Fitting a helical minibinder to Protein C10

The site on Protein C10 from Microgastrinae poses a mixed chemical problem. Flexible methionines and other nonpolar side chains form a greasy surface, while arginines and a glutamate lie nearby. A binder has to cover the former without leaving a charge buried and unpaired. The starting binder has 65 residues, folded into two helices joined by a loop. All structures and binding effects described here come from computation, and none has been measured.

Target sequence: MASVTTFNADTAKAALNDVLLALNAPENVQKLSEAKESSGNEMMKMMQFIFPIVTQIQMDVIKKYGFSEGREGTIQFAQFIRTLEREDPEIARLHNQVRSYFLPSVASSPSAEASL

Starting binder sequence: MSIEERLEREIRSLEKLAEDIELTAEITSYPSDKAVYRAIAALIRERIRRLRRALRRERRRAAAQ

Predicted starting complex, target first:
């Protein structure tokens, strides 16, 4: 049985990878695309529509690792990742990818020619 | 759903969002993220203020009928 007290670097990598897999699942890609369309290119509306979707996906994943659903589990998860990523560059790399779904502007913007 | 009910629902939704984003800003260890989340939350709270003014106007209009 997984619990928060056994959360470590290995389970952190597994949890972050599972979050990324969920974010890239076709159903969720479609939800996020529809939310982007509904936002009309307005940053506040993008956050209004995107943030709850990404947050819910993350919460659904991390409860399999022993975190409670909701605010308390989200806080605990963030605190564990904050501690672990300081000592493990792979955790930081994975966390950066997850962060880009919450705040697209934190990811490097490729030039116009980079991804055709 | 009435105009008043739509405004009330939108206000509640934005309040929850603002609270969640403010919490996220508090717990993130990345200063640039913290600044962005705080800026977004401030925008949401300004929209809430505008919606509350609209709600008060709608309540006065409805009461005058």
């Amino acid at each position: 049985m997984a619990s928060v007290t056994t959360f470590n670097a290995d389970t952190a990598k597994a949890a972050l990878n599972d979050v990324l897999l969920a974010l890239n699942a076709p159903e969720n890609v479609q939800k996020l695309s529809e939310a982007k369309e509904s936002s009309g290119n307005e940053m506040m509306k993008m956050m209004q529509f995107i943030f709850p979707i990404v947050t819910q996906i993350q919460m659904d994943v991390i409860k399999k690792y022993g975190f409670s659903e909701g605010r308390e589990g989200t806080i605990q998860f963030a605190q564990f990742i904050r501690t672990l990523e300081r000592e493990d560059p792979e955790i930081a790399r994975l966390h950066n990818q997850v962060r880009s779904y919450f705040l697209p502007s934190v990811a490097s913007s490729p030039s116009a020619e980079a991804s055709l | 759903m009435s105009i008043e009910e739509r405004l009330e629902r939108e206000i509640r939704s934005l309040e929850k969002l603002a609270e969640d984003i403010e919490l996220t800003a508090e717990i993130t260890s990345y200063p640039s993220d913290k600044a962005v989340y705080r800026a977004i939350a401030a925008l949401i709270r300004e929209r809430i203020r505008r919606l509350r003014r609209a709600l008060r106007r709608e309540r006065r209009r409805a009461a005058a009928q």

Each variant is built on and compared with the working design, meaning the best one so far. Swaps always refer to binder residues.

Q: In the binder's loop, Y30 hydrogen-bonds to target E85 and rests against target R99. On the second helix, D33 forms a salt bridge with R99 and touches target L103. Answer with up, down, or flat: how do Y30->F and D33->I together affect binding?

A: Down, and by a large margin in the prediction. No reliable bound arrangement emerges, so there are no new contacts to read. Phenylalanine lacks the hydroxyl and isoleucine lacks the charge, which probably leaves target E85 and R99 without their partners. The blame cannot be divided between the swaps.

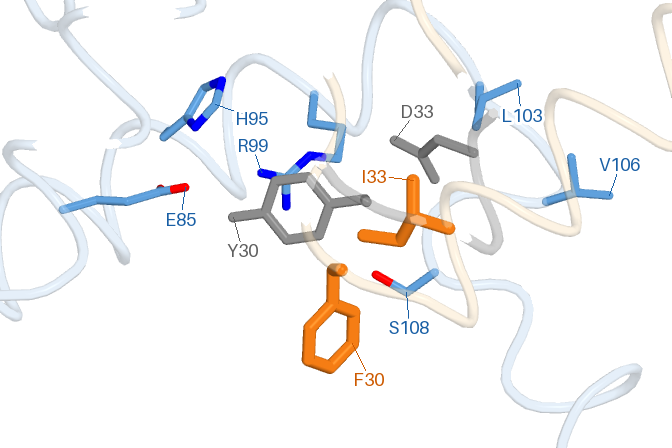
Y30->F and D33->I near target E85, R99 and L103, with old side chains in gray, new ones in orange and target residues in blue. Dashes in these pictures mark polar contacts in a single prediction; the text counts only contacts that most of the models share.

Q: Binder L23, on the first helix, leans against target R71 and I75. Judge the L23->I variant: does binding to the target drop?

A: No, predicted binding climbs, and I23 joins the working design. It touches the same target residues, so the contacts alone do not explain the gain. Isoleucine branches closer to the backbone and may fit more snugly against I75 and the hydrocarbon stem of R71.

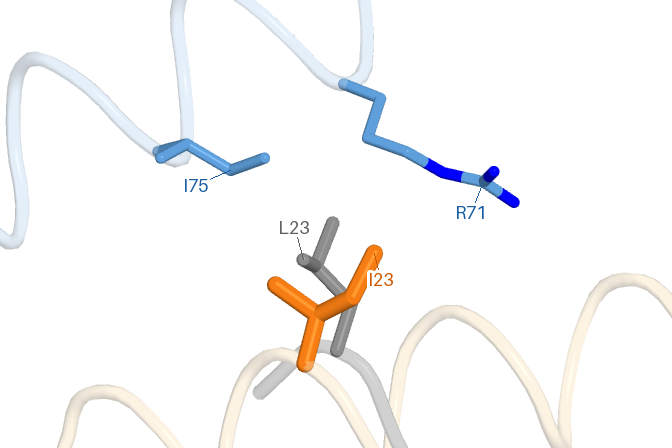
L23->I beside target R71 and I75.

Q: Binder I21, on the first helix, touches target M47 and F51, while I40, on the second, touches target M43 and M47. How do I21->V and I40->A alter the way the binder recognises the target?

A: Modelled recognition improves, and both swaps are kept. V21 retains F51 but lets go of M47, and A40 keeps the old partners. Binder L14 now reaches target M44, and binder L43 reaches target M43. Smaller side chains may let the helices settle closer to the methionines, though neither swap is tested alone.

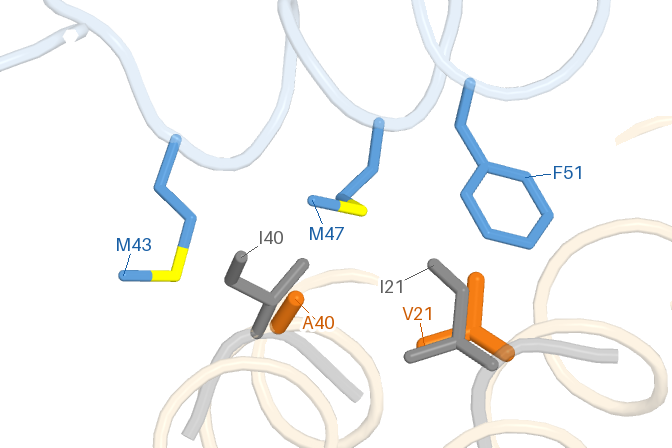
I21->V and I40->A with target M43, M47 and F51.

Q: Binder E19, on the first helix, makes a salt bridge with target R71. Is binding preserved in the E19->K variant?

A: Yes, it is essentially preserved in the model, and with no gain the working design keeps E19. The lysine lies along R71, bringing positive charges together. That this costs so little suggests the original bridge is dispensable, perhaps because it is exposed to water and binder D20 can also pair with R71.

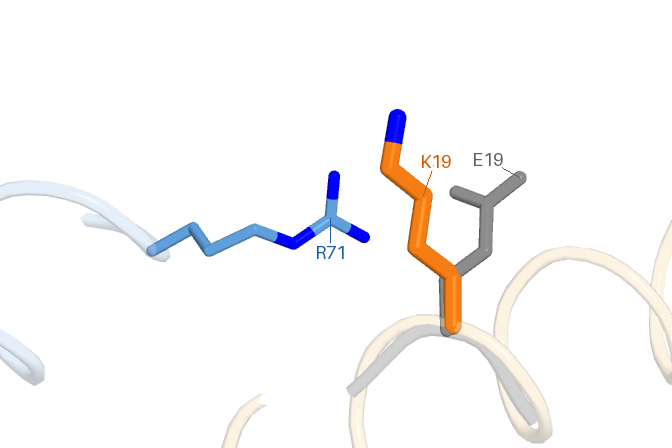
E19->K next to target R71.

Q: Binder E10, on the first helix, has no lasting target contact in the working design. Y37, on the second, lies against target M47, F51 and L103. Up, down, or flat: what do E10->G and Y37->L do to binding?

A: Down, by the prediction, so both are set aside. L37 keeps M47 and L103 but no longer reaches F51. Binder L14 loses target M44, and binder L43 shifts from target M43 to M44. Losing the aromatic contact is a plausible cause, but G10, which also stays clear of the target, could weaken its helix.

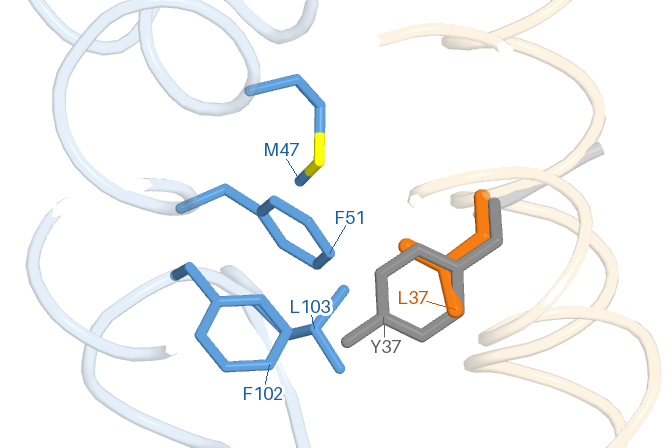
Y37->L among target M47, F51, F102 and L103.

Q: Binder K16, on the first helix, sits near the like charge of target R71, and A40 nestles against target M43 and M47. Judge the variant with K16->Y and A40->E: does binding drop?

A: Yes, computed binding drops steeply, and neither swap is kept. Y16 lies against R71, with a hydrogen bond involving backbone. E40 stays among the methionines and hydrogen-bonds to the backbone of target M44. Binder V21 gains target M47, but binder L14, Y30 and L43 each lose a contact. The likely trouble is stripping water from a carboxylate in a greasy patch, although Y16 may share the blame.

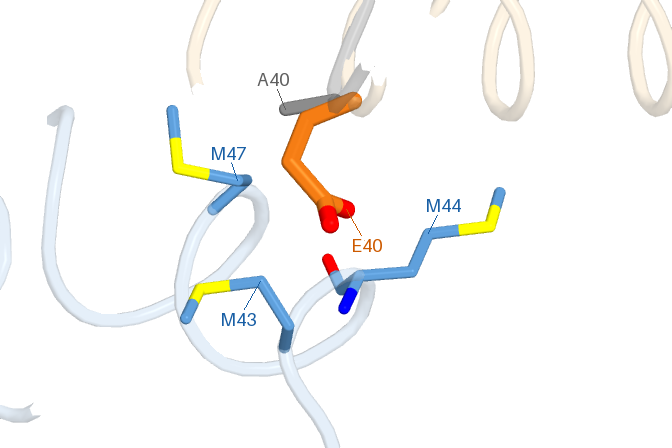
A40->E with target M43, M44 and M47.

Q: Binder I27, near the end of the first helix, touches target I75 and A78. Binder R47, on the second helix, rests on target M44. How do I27->L and R47->N alter recognition?

A: Recognition is predicted to improve, and both enter the working design. L27 keeps its partners, extends to target Q79 and makes a backbone hydrogen bond with target R82. N47 still touches M44. Binder V21 and I44 pick up target M47, and binder A39 picks up target M43. Leucine's shape may seat this helix end better, but removing the long, charged arginine could matter too.

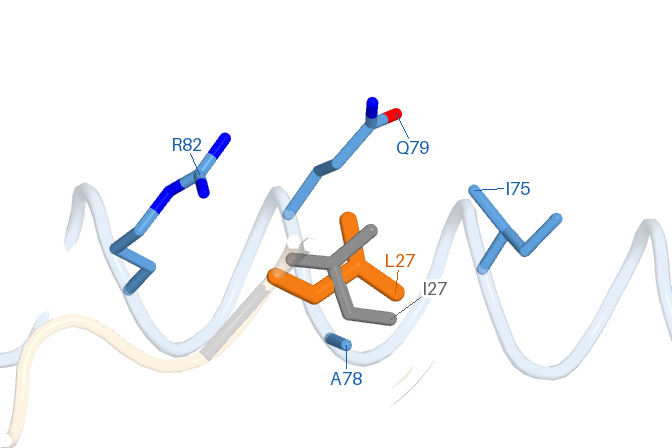
I27->L with target I75, A78, Q79 and R82.

Q: Binder Y30 still hydrogen-bonds to target E85 and lies against E85 and R99. Is binding preserved in the Y30->R variant?

A: No, it is reduced in the prediction, so Y30 stays. Arginine might in principle pair with E85, but here it makes no such bridge and sits near the positive R99. Binder S29 loses target R82, and binder Y37 and A39 lose methionine contacts. A neutral ring with a hydroxyl seems better suited to a spot between opposite charges.

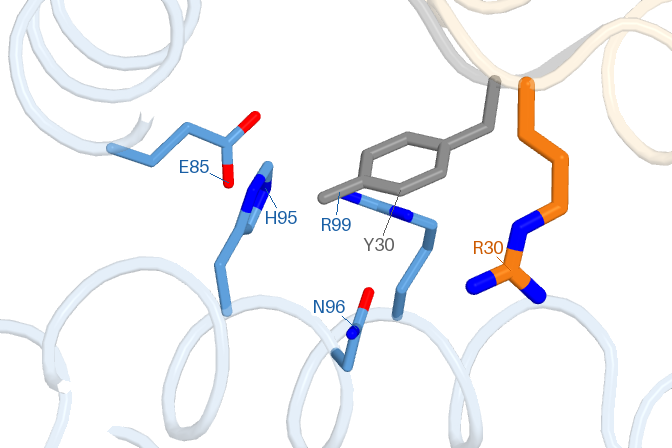
Y30->R near target E85, H95, N96 and R99.

Q: Binder I44, on the second helix, touches target M44 and M47, and Y30 has its place by target E85 and R99. Up, down, or flat: how does combining Y30->R with I44->V affect binding?

A: Down, as modelled, and the pair is discarded. R30 finds a hydrogen bond to target N96 but remains near R99, while V44 keeps only M44. Since Y30->R loses ground by itself, it probably accounts for this decline as well.

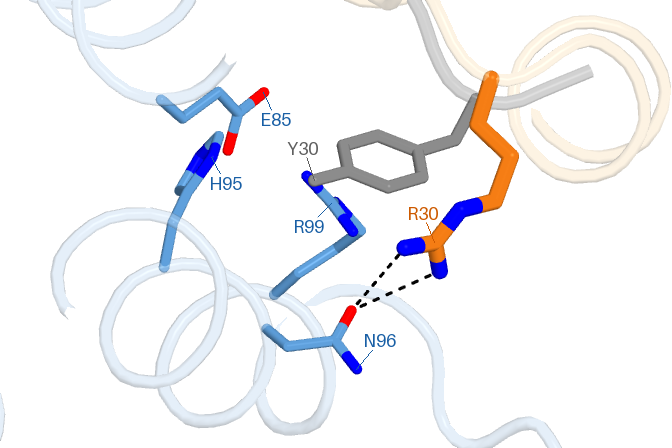
Y30->R with target E85, H95, N96 and R99.

Q: Binder E26, on the first helix, only grazes target R82, whereas Y37 sits against target M47, F51 and L103. Judge the variant with E26->A and Y37->W: does binding drop?

A: Yes, predicted binding drops, and the working design is unchanged. A26 remains marginal. W37 keeps the tyrosine's partners and adds target F102. Binder L17 and D20 gain target F51, but T24 loses it, V21 loses target M47 and S29 loses target R82. The larger ring may be displacing the binder, though this pair cannot establish that.

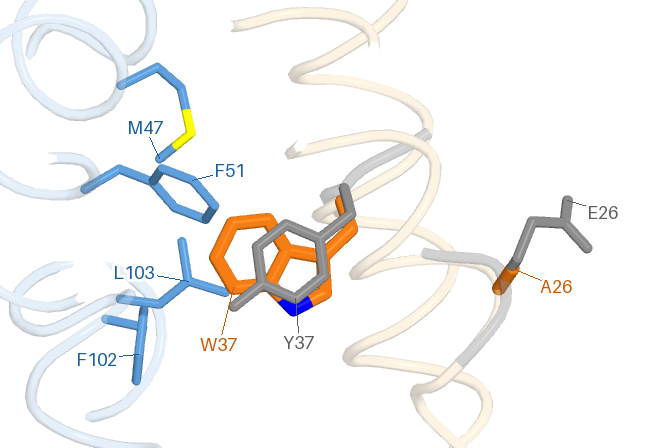
Y37->W and E26->A, with target M47, F51, F102 and L103.

Q: Binder Y37 has the same nonpolar neighbours, target M47, F51 and L103. How does Y37->W alone alter recognition?

A: Computed recognition worsens, so Y37 remains. Tryptophan again adds target F102, and binder D20 again meets target F51. However, binder L27 and S29 lose their contacts with target R82, and Y30 loses its hydrogen bond to target E85. The extra bulk appears to buy local contact at the expense of the fit around the loop.

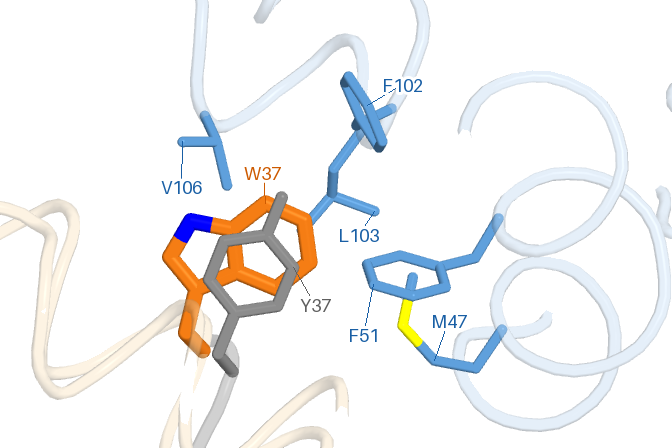
Y37->W among target M47, F51, F102, L103 and V106.

Q: Binder E19 pairs with target R71, and Y37 covers target M47, F51 and L103. Is binding preserved with E19->K and Y37->W together?

A: No, the model has it reduced, and neither is adopted. K19 lies beside R71 and W37 reaches target F102, while binder S29 loses target R82 and Y30 loses its hydrogen bond. E19->K alone makes little difference, so tryptophan is the likelier cause.

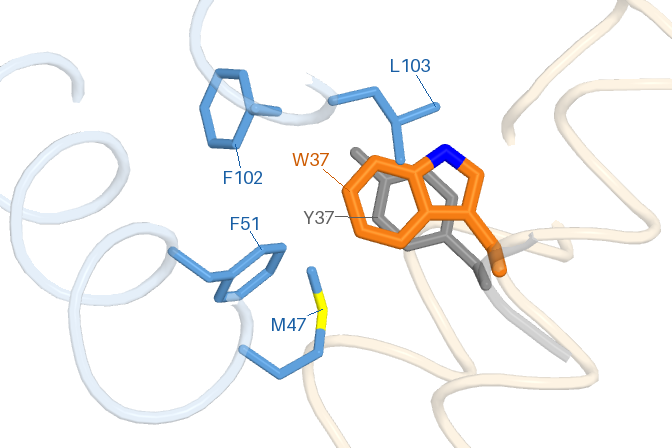
Y37->W with target M47, F51, F102 and L103.

Q: Binder L27 touches target I75, A78 and Q79 and makes a backbone hydrogen bond with R82. Y37 meets target M47, F51 and L103. Up, down, or flat: how do L27->V and Y37->W affect binding?

A: Down, sharply so in the prediction, and both are rejected. V27 keeps I75 and A78 but loses Q79 and the bond to R82. W37 adds target F102, while binder Y30 no longer rests against target E85. The fall exceeds that of Y37->W alone, suggesting that valine is too short here, at least alongside tryptophan.

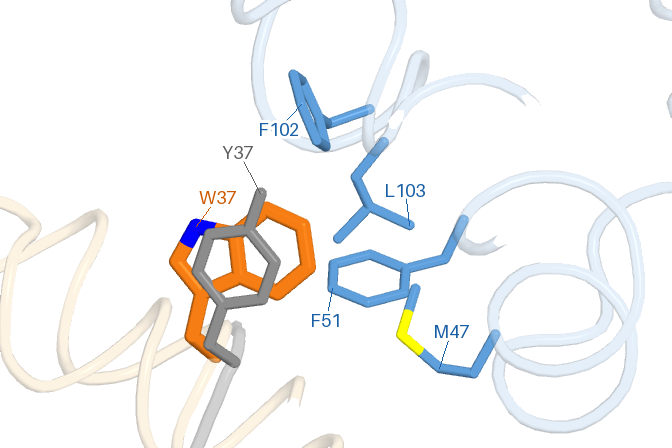
Y37->W beside target M47, F51, F102 and L103.

Q: Binder I44 spans target M44 and M47. Judge I44->V on its own: does binding drop?

A: No, predicted binding holds about steady, and I44 is retained. Valine keeps M44 and gives up M47. Binder V36 gains target M43 as A39 loses it, and Y37 loses target M47. The flexible methionines can probably accommodate a slightly smaller neighbour.

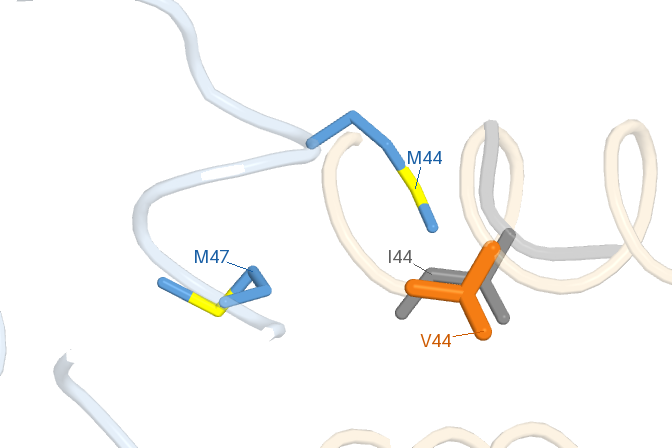
I44->V beside target M44 and M47.

Q: Binder L43, on the second helix, touches target M43. How does L43->V alter recognition?

A: Modelled recognition is essentially unchanged, so L43 stays. Valine touches target M44 instead. Trading one methionine for another seems to be a roughly even exchange.

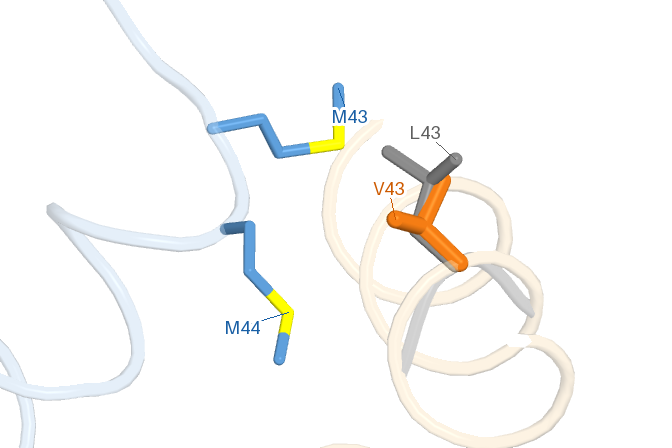
L43->V beside target M43 and M44.

Q: Binder Y37 contacts target M47, F51 and L103, and binder I44 contacts target M44 and M47. Is binding preserved with Y37->W and I44->V together?

A: No, it is computed to be reduced, and neither swap is carried forward. W37 adds target F102 and V44 keeps both methionines. Binder E10 gains a hydrogen bond to target Q48, but Y30 parts from target E85 and D33 from target L103. Trimming position 44 apparently does not make room for tryptophan, which is accompanied by a lost loop contact in every variant that carries it.

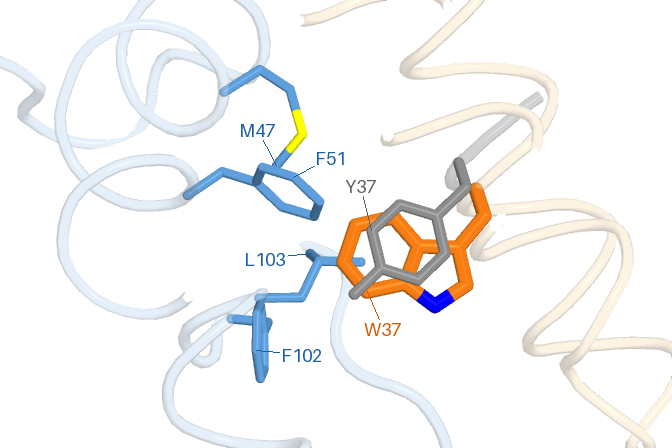
Y37->W against target M47, F51, F102 and L103.

The best design overall carries I21->V, L23->I, I27->L, I40->A and R47->N. It is predicted to bind far better than the starting binder, with a confidently modelled interface.

Final binder sequence: MSIEERLEREIRSLEKLAEDVEITAELTSYPSDKAVYRAAAALIRENIRRLRRALRRERRRAAAQ

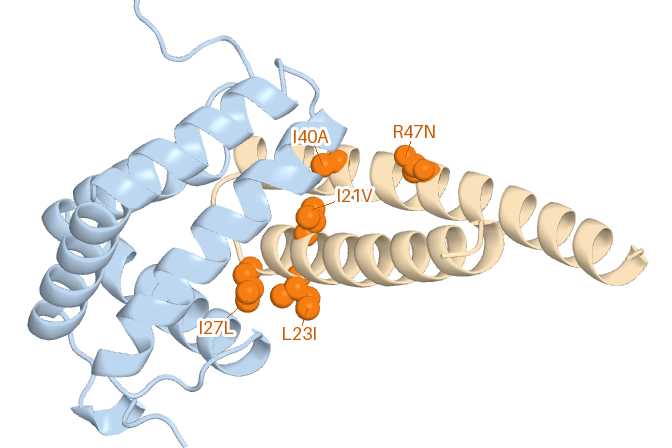
The whole final complex, with the target in pale blue, the binder in pale orange and side chains that differ from the start as orange spheres.

For this target, the predictions favor a close nonpolar fit over sheer size. Target M43, M44, M47 and F51 are best met by valine at binder position 21 and alanine at 40, which arrive together, and by tyrosine at 37, where tryptophan fares worse. Binder positions 43 and 44 each tolerate valine. Along target I75, the predictions favor isoleucine at binder position 23 and leucine at 27, the latter supported only in combination with other swaps, including asparagine at 47.

Among the polar contacts, the predictions favor keeping binder Y30 and D33 opposite target E85 and R99, while the charge at binder position 19 matters little. They argue against making Y30 and D33 both nonpolar, against arginine at 30 and against tryptophan at 37. Less certainly, since the evidence comes from paired swaps, they also discourage leucine at 37, valine at 27 and an acid at 40 among the target's methionines.